# Fitting a nanobody to a PIN domain protein

This site on a PIN domain-containing protein from Candidatus Kaiserbacteria mixes aromatic and aliphatic side chains with acidic ones across helices and adjoining loops. A binder has to cover the greasy surface while compensating polar groups for the water they lose.

Target sequence: MESSRPEIILDSNVWIALFHEEDSQHDKACKLFDEITEHILVPEYVLIEVASVLKNYKRNAEALAFVRTTLENTVTLLPAGVLAHEAGALFCERNDRLTFIDTALLVLSREYRIITFDKALAKAMASV

Starting nanobody (VHH): EVQLVESGGGLVQAGGSLRLSCVASGITIDDHALAWYRQPPGNERDWVATIRYGETRYADSVKGRFTVSRDNAKNTLYLQMNSLEPEDTATYYCWDKWIAIWGQGTLVTVSS

Modelled complex:
Amino acid sequence: MESSRPEIILDSNVWIALFHEEDSQHDKACKLFDEITEHILVPEYVLIEVASVLKNYKRNAEALAFVRTTLENTVTLLPAGVLAHEAGALFCERNDRLTFIDTALLVLSREYRIITFDKALAKAMASV
Amino acid sequence: EVQLVESGGGLVQAGGSLRLSCVASGITIDDHALAWYRQPPGNERDWVATIRYGETRYADSVKGRFTVSRDNAKNTLYLQMNSLEPEDTATYYCWDKWIAIWGQGTLVTVSS
Repeated sequence: MESSRPEIILDSNVWIALFHEEDSQHDKACKLFDEITEHILVPEYVLIEVASVLKNYKRNAEALAFVRTTLENTVTLLPAGVLAHEAGALFCERNDRLTFIDTALLVLSREYRIITFDKALAKAMASV
Repeated sequence: EVQLVESGGGLVQAGGSLRLSCVASGITIDDHALAWYRQPPGNERDWVATIRYGETRYADSVKGRFTVSRDNAKNTLYLQMNSLEPEDTATYYCWDKWIAIWGQGTLVTVSS
């Protein structure tokens, strides 16, 4: 069992596109997912957002599958508590179009590779 | 302990067929995204096929010749490989994208 491989975080919009075949970025998400061999980490904020959005889209089976598999095994949940303080400070400082969850991912991008379909977040991560 | 164990590799003549198996233990694979990768001698590991909830996908080089499937009752992932070509020679690995572990691989050699 190899535990030292690079780690990657997928933004909620990548997960949503993957599980929602009518999403305009579904094919792109699938191709990306097919090639990932990094250890996928799921921040608690992303888990909450993806599960909620899939339920709102009436994709109940997909939401349950995502939650079940994310929590079941060696998939690492990144806890929200400590991250909330740093992300909250940055969120208030920036006062821009990034959501709180986007800002939390921006903080995490200093340590982890983040994949997102959000152009504003991608631009922010490139400026860091 | 979670393990993935591949089997079914061997030597086959071009045009032949093989069926690879990947048996999972320590987990239930029902909802998991599972994939086959292959590593040709001296090369990087390449994606071959993915099976996940409601969908199967294939690399262009194997479309129409390879079929990925799973049997949840046996906790097993399969790769049916037909019309094999020498370029298909590689060690084949199964991969569970959620638990991020590889099996040990099974060697497929396609002779002309």

The structures are computed, and each effect on binding reflects how a prediction model scores the interface, with nothing measured. Numbering is sequential along each chain, not by an antibody scheme. All replacements are in the binder, and each mutant is built from and compared with the running best, initially the starting design.

## 1. A100->R and I101->N

In CDR3, A100 rests against target H39, while I101 has no steady partner. The mutant scores far below the starting design and cannot be placed reliably on the target. Arginine may be too bulky beside H39, or the loop may need its hydrophobic isoleucine.

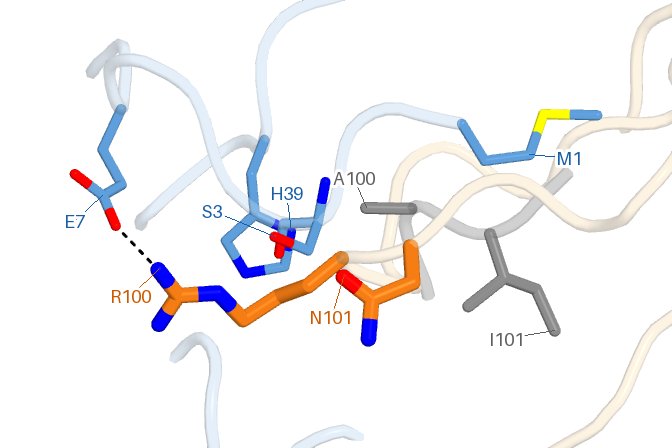
A100->R and I101->N near target S3, E7 and H39, with old side chains gray, new ones orange and target residues blue. Only one of the repeated predictions is pictured each time, with dashes for its possible hydrogen bonds; only those that persist from model to model count as bonds in the text.

## 2. T28->S and I99->V

T28 in CDR1 makes no lasting contact, and I99 in CDR3 lies against target N73. The modelled interface improves, and both replacements are carried forward. S28 stays free, while V99 meets target T74 and binder R57 loses its salt bridge to target D27. The shorter valine may fit this loop better, but its effect is not isolated.

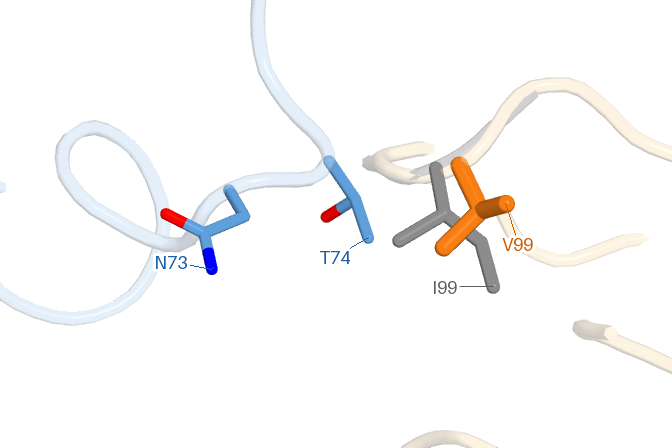
I99->V beside target N73 and T74.

## 3. I27->D and Y53->F

I27 in CDR1 grazes target T74, and Y53 in CDR2 sits on target A61 and A65. The result is a predicted loss. D27 finds no partner, and F53 contacts target F19 and A65. Either a charge at a formerly hydrophobic position or the missing tyrosine hydroxyl could be responsible.

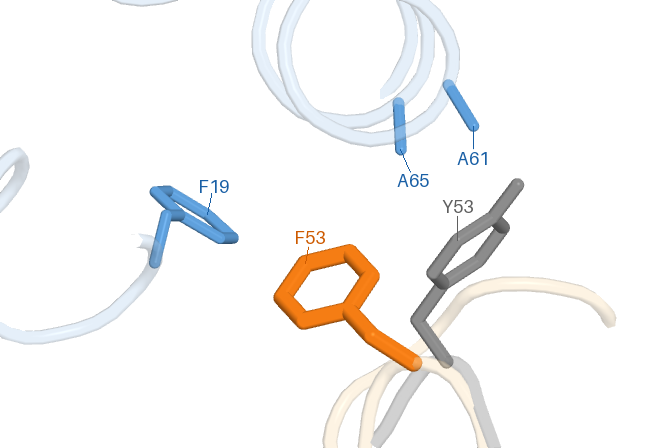
Y53->F among target F19, A61 and A65.

## 4. T50->N and R57->Y

Both CDR2 residues engage target D34: T50 by a hydrogen bond, and R57 by a salt bridge while also lying against target C30. The mutant scores far below the running best, with no dependable pose. Tyrosine cannot supply the positive charge, so disrupted pairing with D34 is a likely cause.

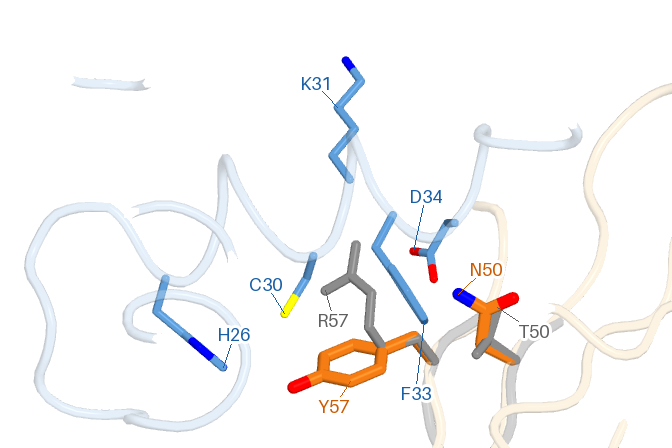
R57->Y and T50->N, laid onto the earlier design's pose, near target C30, F33 and D34.

## 5. D31->G and R57->A

D31 in CDR1 forms a salt bridge with target R68, as R57 does with target D34. The modelled interface deteriorates sharply. G31 only brushes target T69, and A57 scarcely reaches D34. Binder R52 takes over the bridge to D34 but gives up its hydrogen bond to the backbone of target L18, apparently poor compensation.

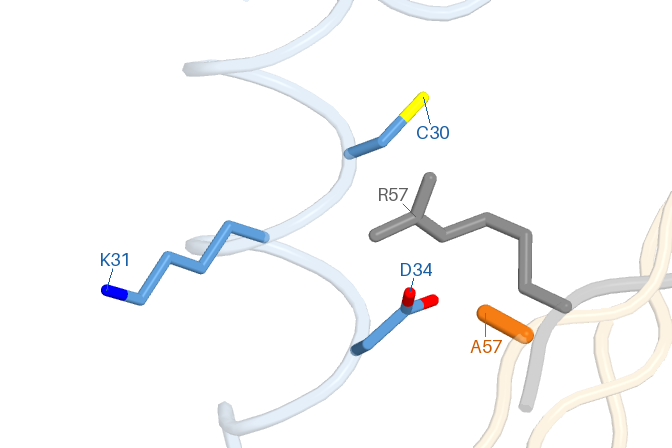
R57->A beside target C30, K31 and D34.

## 6. R52->L and R57->K

R52 in CDR2 contacts target L18 and F33 and hydrogen-bonds to the L18 backbone, while R57 pairs with target D34. A large predicted loss follows, and the binder's placement becomes uncertain. Lysine keeps the charge but lacks arginine's flat, branched hydrogen-bonding tip. That may matter, although the leucine could also contribute.

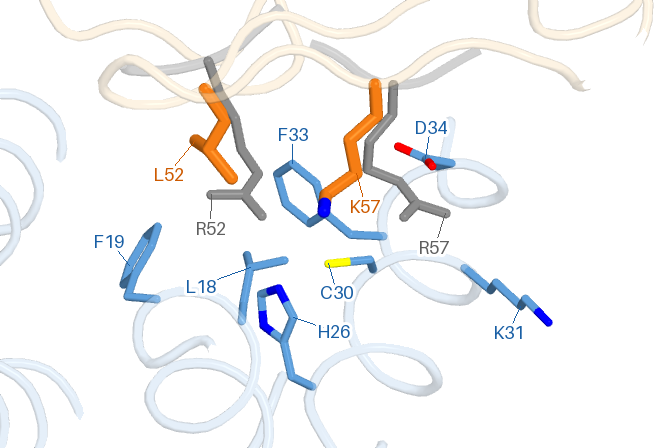
R52->L and R57->K near target L18, F19, F33 and D34.

## 7. R57->N and A100->P

R57 spans target C30 and D34. A100 touches target H39 and R5, with a backbone hydrogen bond to the latter. This mutant scores far below the running best. N57 offers D34 only a neutral hydrogen bond, and P100 retains just the H39 contact. Binder R52 again leaves the target L18 backbone for D34, suggesting that this carboxylate needs a positive partner.

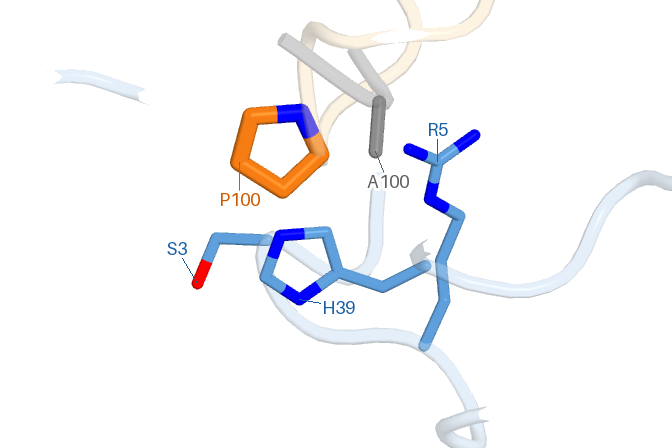
A100->P near target S3, R5 and H39.

## 8. D31->R and R57->T

D31 pairs with target R68, and R57 with target D34. The predicted loss is large, and no trustworthy pose emerges. R31 would plausibly face a like charge, while threonine is too short and neutral to reproduce arginine's bridge.

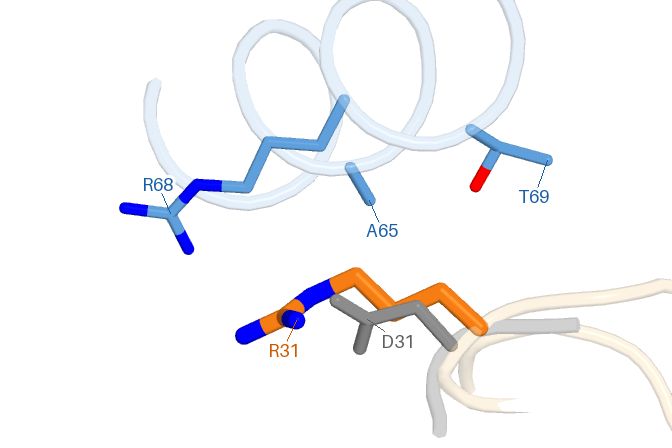
D31->R beside target A65, R68 and T69.

## 9. I27->L and R57->K

I27 lightly touches target T74, and R57 holds target C30 and D34. The modelled interface deteriorates greatly, leaving no reliable contacts to inspect. Both replacements are conservative, but lysine is shared with mutant 6, which suggests that charge alone is insufficient at position 57.

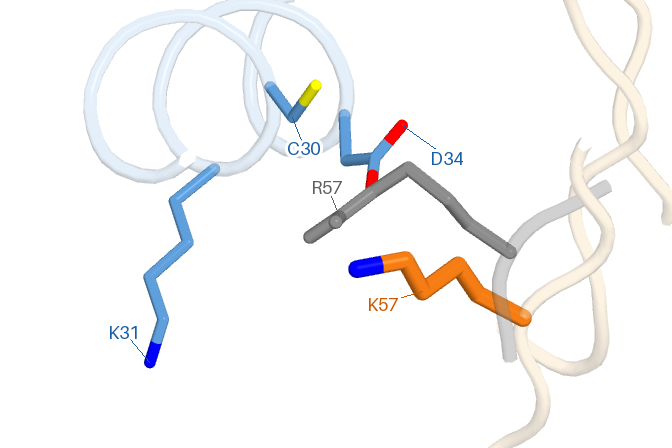
R57->K beside target C30, K31 and D34.

## 10. R57->L and V99->F

R57 bridges to target D34, and V99 rests on target T74. The mutant scores far below the running best and has no well-defined pose. Leucine cannot pair with a carboxylate, and phenylalanine may add crowding near T74.

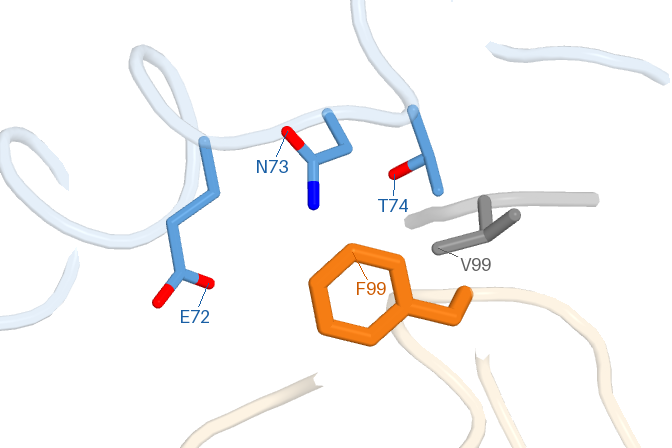
V99->F near target E72, N73 and T74.

## 11. E55->S and V99->T

E55 in CDR2 skims target H26 and C30, while V99 contacts target T74. The outcome is a large predicted loss. S55 has no steady contact, and T99 still meets T74. Binder H32 gains contact with target T69, but framework Y37 loses its hydrogen bond to the backbone of target I36. Threonine resembles valine in shape, so its polarity is a possible cause.

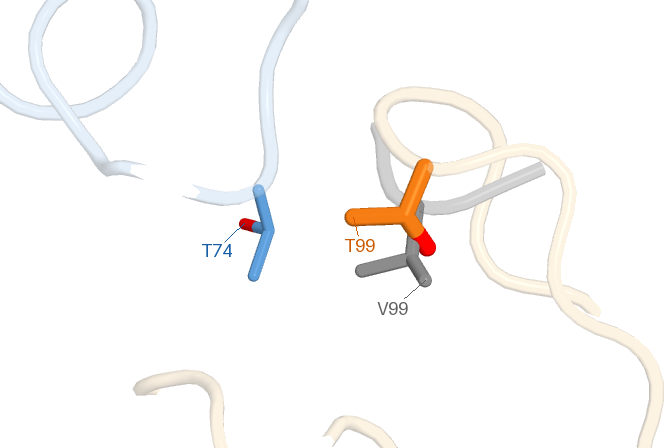
V99->T against target T74.

## 12. E55->S and V99->I

Again E55 starts at the edge of target H26 and C30, and V99 on target T74. The mutant scores about level with the running best, which is retained. S55 is free, and I99 just reaches target N73. Only position 99 differs from mutant 11, so the predictions prefer isoleucine to threonine there, probably because it is nonpolar.

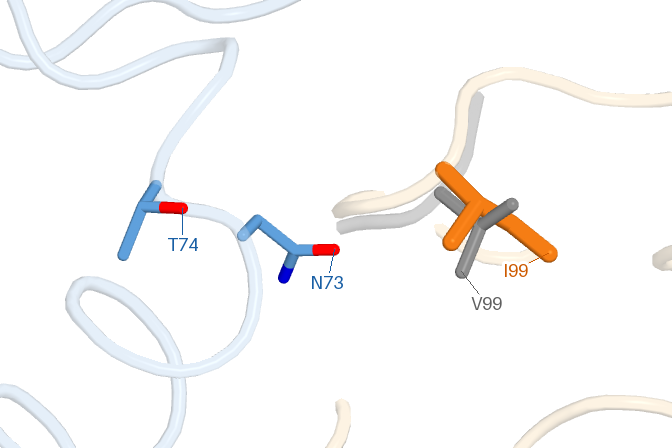
V99->I beside target N73 and T74.

## 13. R52->L and E55->S

R52 touches target L18 and F33 and bonds to the L18 backbone, while E55 grazes target H26 and C30. The pair gives a predicted gain and becomes the running best. L52 lies against target L18 and F19, S55 remains free, and binder Y53 trades target A61 for F19.

Serine accompanied no gain in mutant 12, so better hydrophobic coverage with leucine is the likelier explanation. The result also points to lysine as the problem in mutant 6.

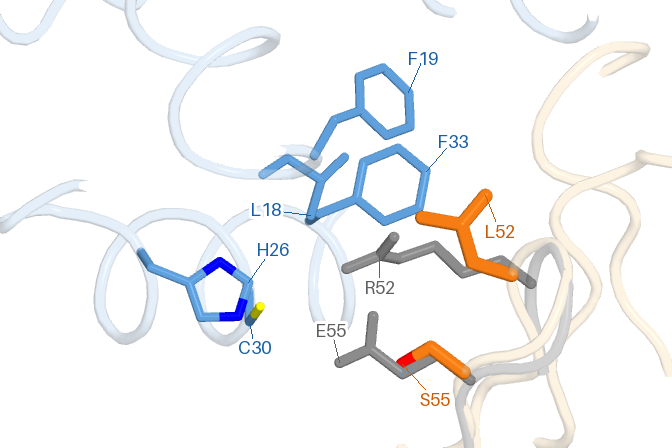
R52->L and E55->S near target L18, F19, H26 and F33.

## 14. L52->R and R57->N

L52 covers target L18 and F19, and R57 pairs with target D34. The modelled interface deteriorates severely, and the pose is unresolved. As in mutant 7, an arginine at 52 appears unable to stand in for one at 57.

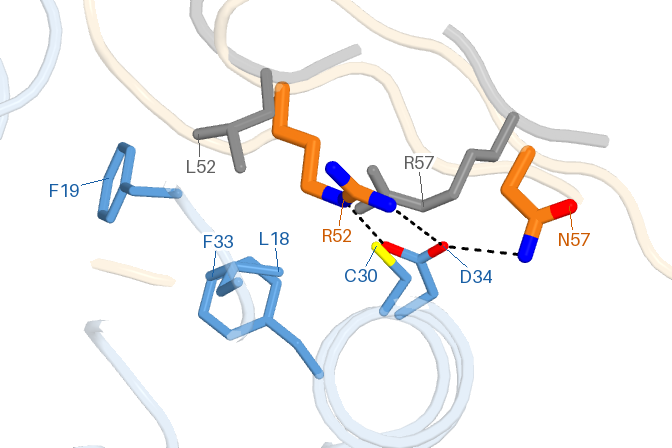
L52->R and R57->N near target L18, F19, C30 and D34.

## 15. I27->P and W98->F

I27 now lacks a steady contact, while W98 in CDR3 nestles against target W15, T69 and V75. The mutant scores below the running best. P27 touches target E72. F98 keeps W15 and T69, meets target N73 in place of V75, and makes a backbone hydrogen bond to target H39. The smaller ring may fill this hydrophobic patch less well, or proline may strain CDR1.

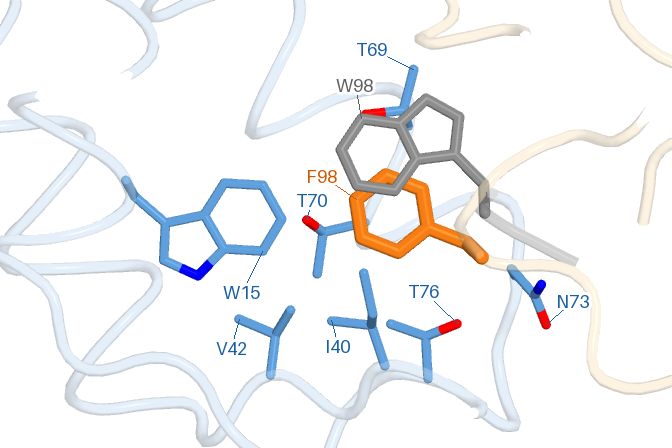
W98->F among target W15, I40, V42, T69 and N73.

## 16. L52->G and A100->P

L52 rests on target L18 and F19, and A100 on target H39. The modelled interface improves, so both replacements are kept. G52 makes no steady contact, but binder Y53 shifts from target E62 and A65 onto L18 and F33. P100 keeps H39 and shows a backbone hydrogen bond to target R5, while binder H32 gains target E72.

Glycine plausibly makes room for the neighboring tyrosine to cover the hydrophobic patch, and proline may stiffen CDR3. Their contributions cannot be separated.

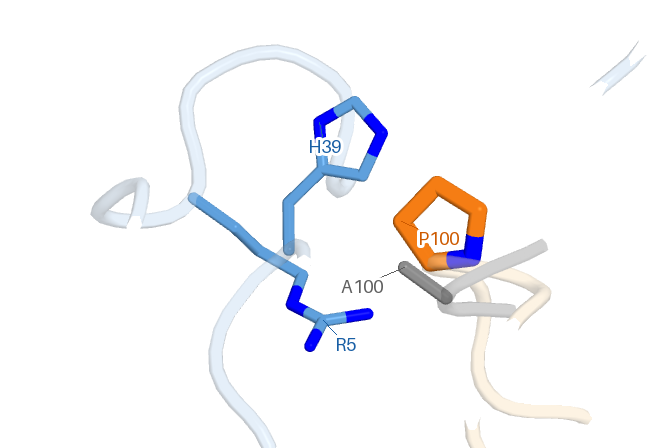
A100->P beside target R5 and H39.

## 17. D30->S and S55->K

Neither D30 in CDR1 nor S55 in CDR2 has a steady target partner. The mutant scores above the running best and takes its place. S30 remains free, while K55 comes just within reach of target E21 and D27. Such light contacts explain little, but removing an acid and adding a base may suit this acidic surface at longer range.

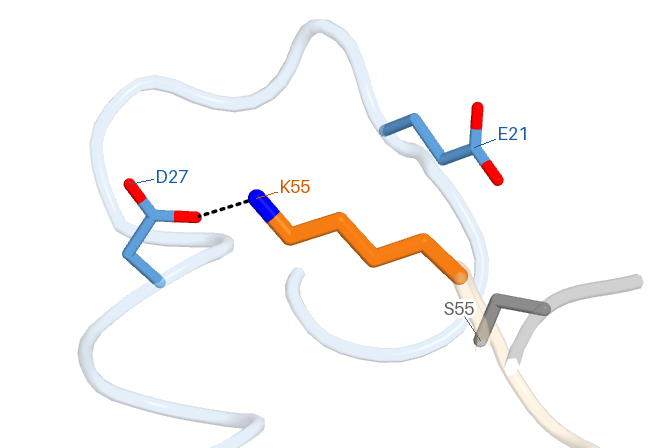
S55->K near target E21 and D27.

## 18. S28->N and G54->D

S28 brushes target E72, and G54 in CDR2 sits close to target L18, E21 and H26. A large predicted loss results. N28 still grazes E72, and D54 hydrogen-bonds to H26. Binder D31 exchanges contact with target A65 for a backbone hydrogen bond to target T69, and binder Y53 leaves target L18 and F33. Aspartate may distort the CDR2 turn or repel E21.

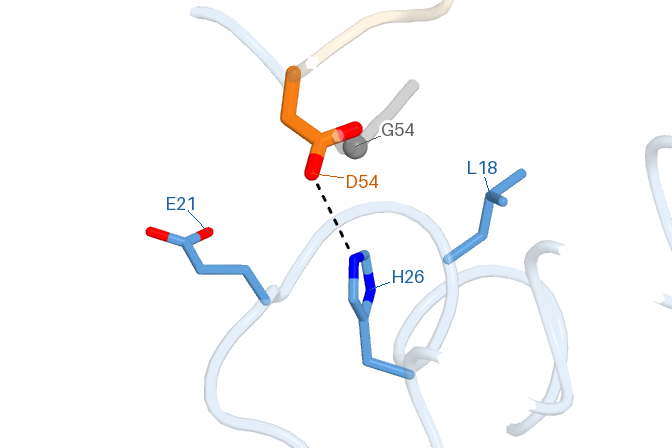
G54->D beside target L18, E21 and H26.

## 19. G54->H and I101->L

G54 borders target L18, E21 and H26, while I101 has no lasting contact. The mutant scores far below the running best. H54 only skims the same residues, and L101 stays free. Binder D31 gains a backbone hydrogen bond to target T69 and binder W98 reaches target T70, but binder Y53 again loses L18. Seeing this with two unlike side chains suggests that the turn needs glycine, although neither mutant changes it alone.

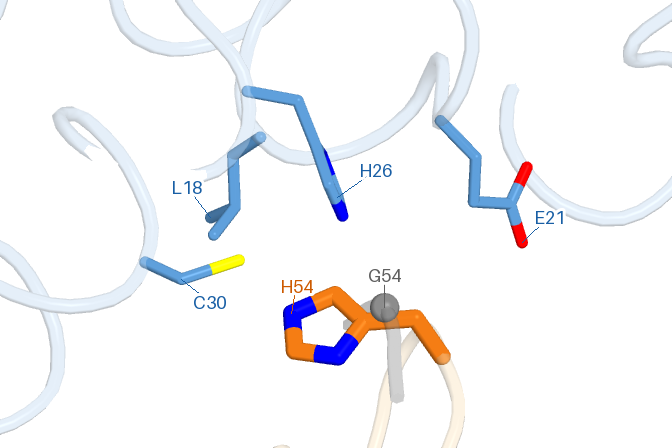
G54->H near target L18, E21, H26 and C30.

## The final design and what the target wants

The overall best is mutant 17, which scores far above the start and has a confidently predicted interface. It carries T28->S, D30->S, R52->G, E55->K, I99->V and A100->P.

Final sequence: EVQLVESGGGLVQAGGSLRLSCVASGISISDHALAWYRQPPGNERDWVATIGYGKTRYADSVKGRFTVSRDNAKNTLYLQMNSLEPEDTATYYCWDKWVPIWGQGTLVTVSS

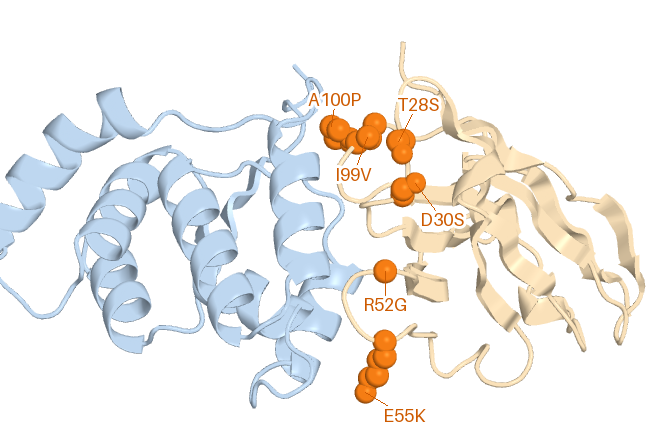
The whole final complex, with the target pale blue, the binder pale orange and side chains that differ from the start as orange spheres.

The predictions favor a polar network around target D34. Binder R57 supplies the salt bridge and T50 a hydrogen bond. Binder Y37 and K97, neither of them varied, bond to the target backbone there, while W47 lies against D34, and W95 and W102 cover target T37. Elsewhere, an acid at binder position 31 complements target R68.

They also favor large aromatics on the hydrophobic surface. Binder Y53 covers target W15, L18, F19 and F33, and binder W98 lies among target W15, I40, V42, F66, T69 and V75. The best-scoring arrangement flanks Y53 with glycines and follows W98 with a small aliphatic residue and proline, with a neutral residue at 30 and lysine at 55.

The clearest thing to avoid is replacing R57: every mutant that does so, even with lysine, shows a large predicted loss, whatever replacement accompanies it. The predictions also disfavor polar threonine at 99 and, less certainly, a side chain at 54 or a smaller ring at 98.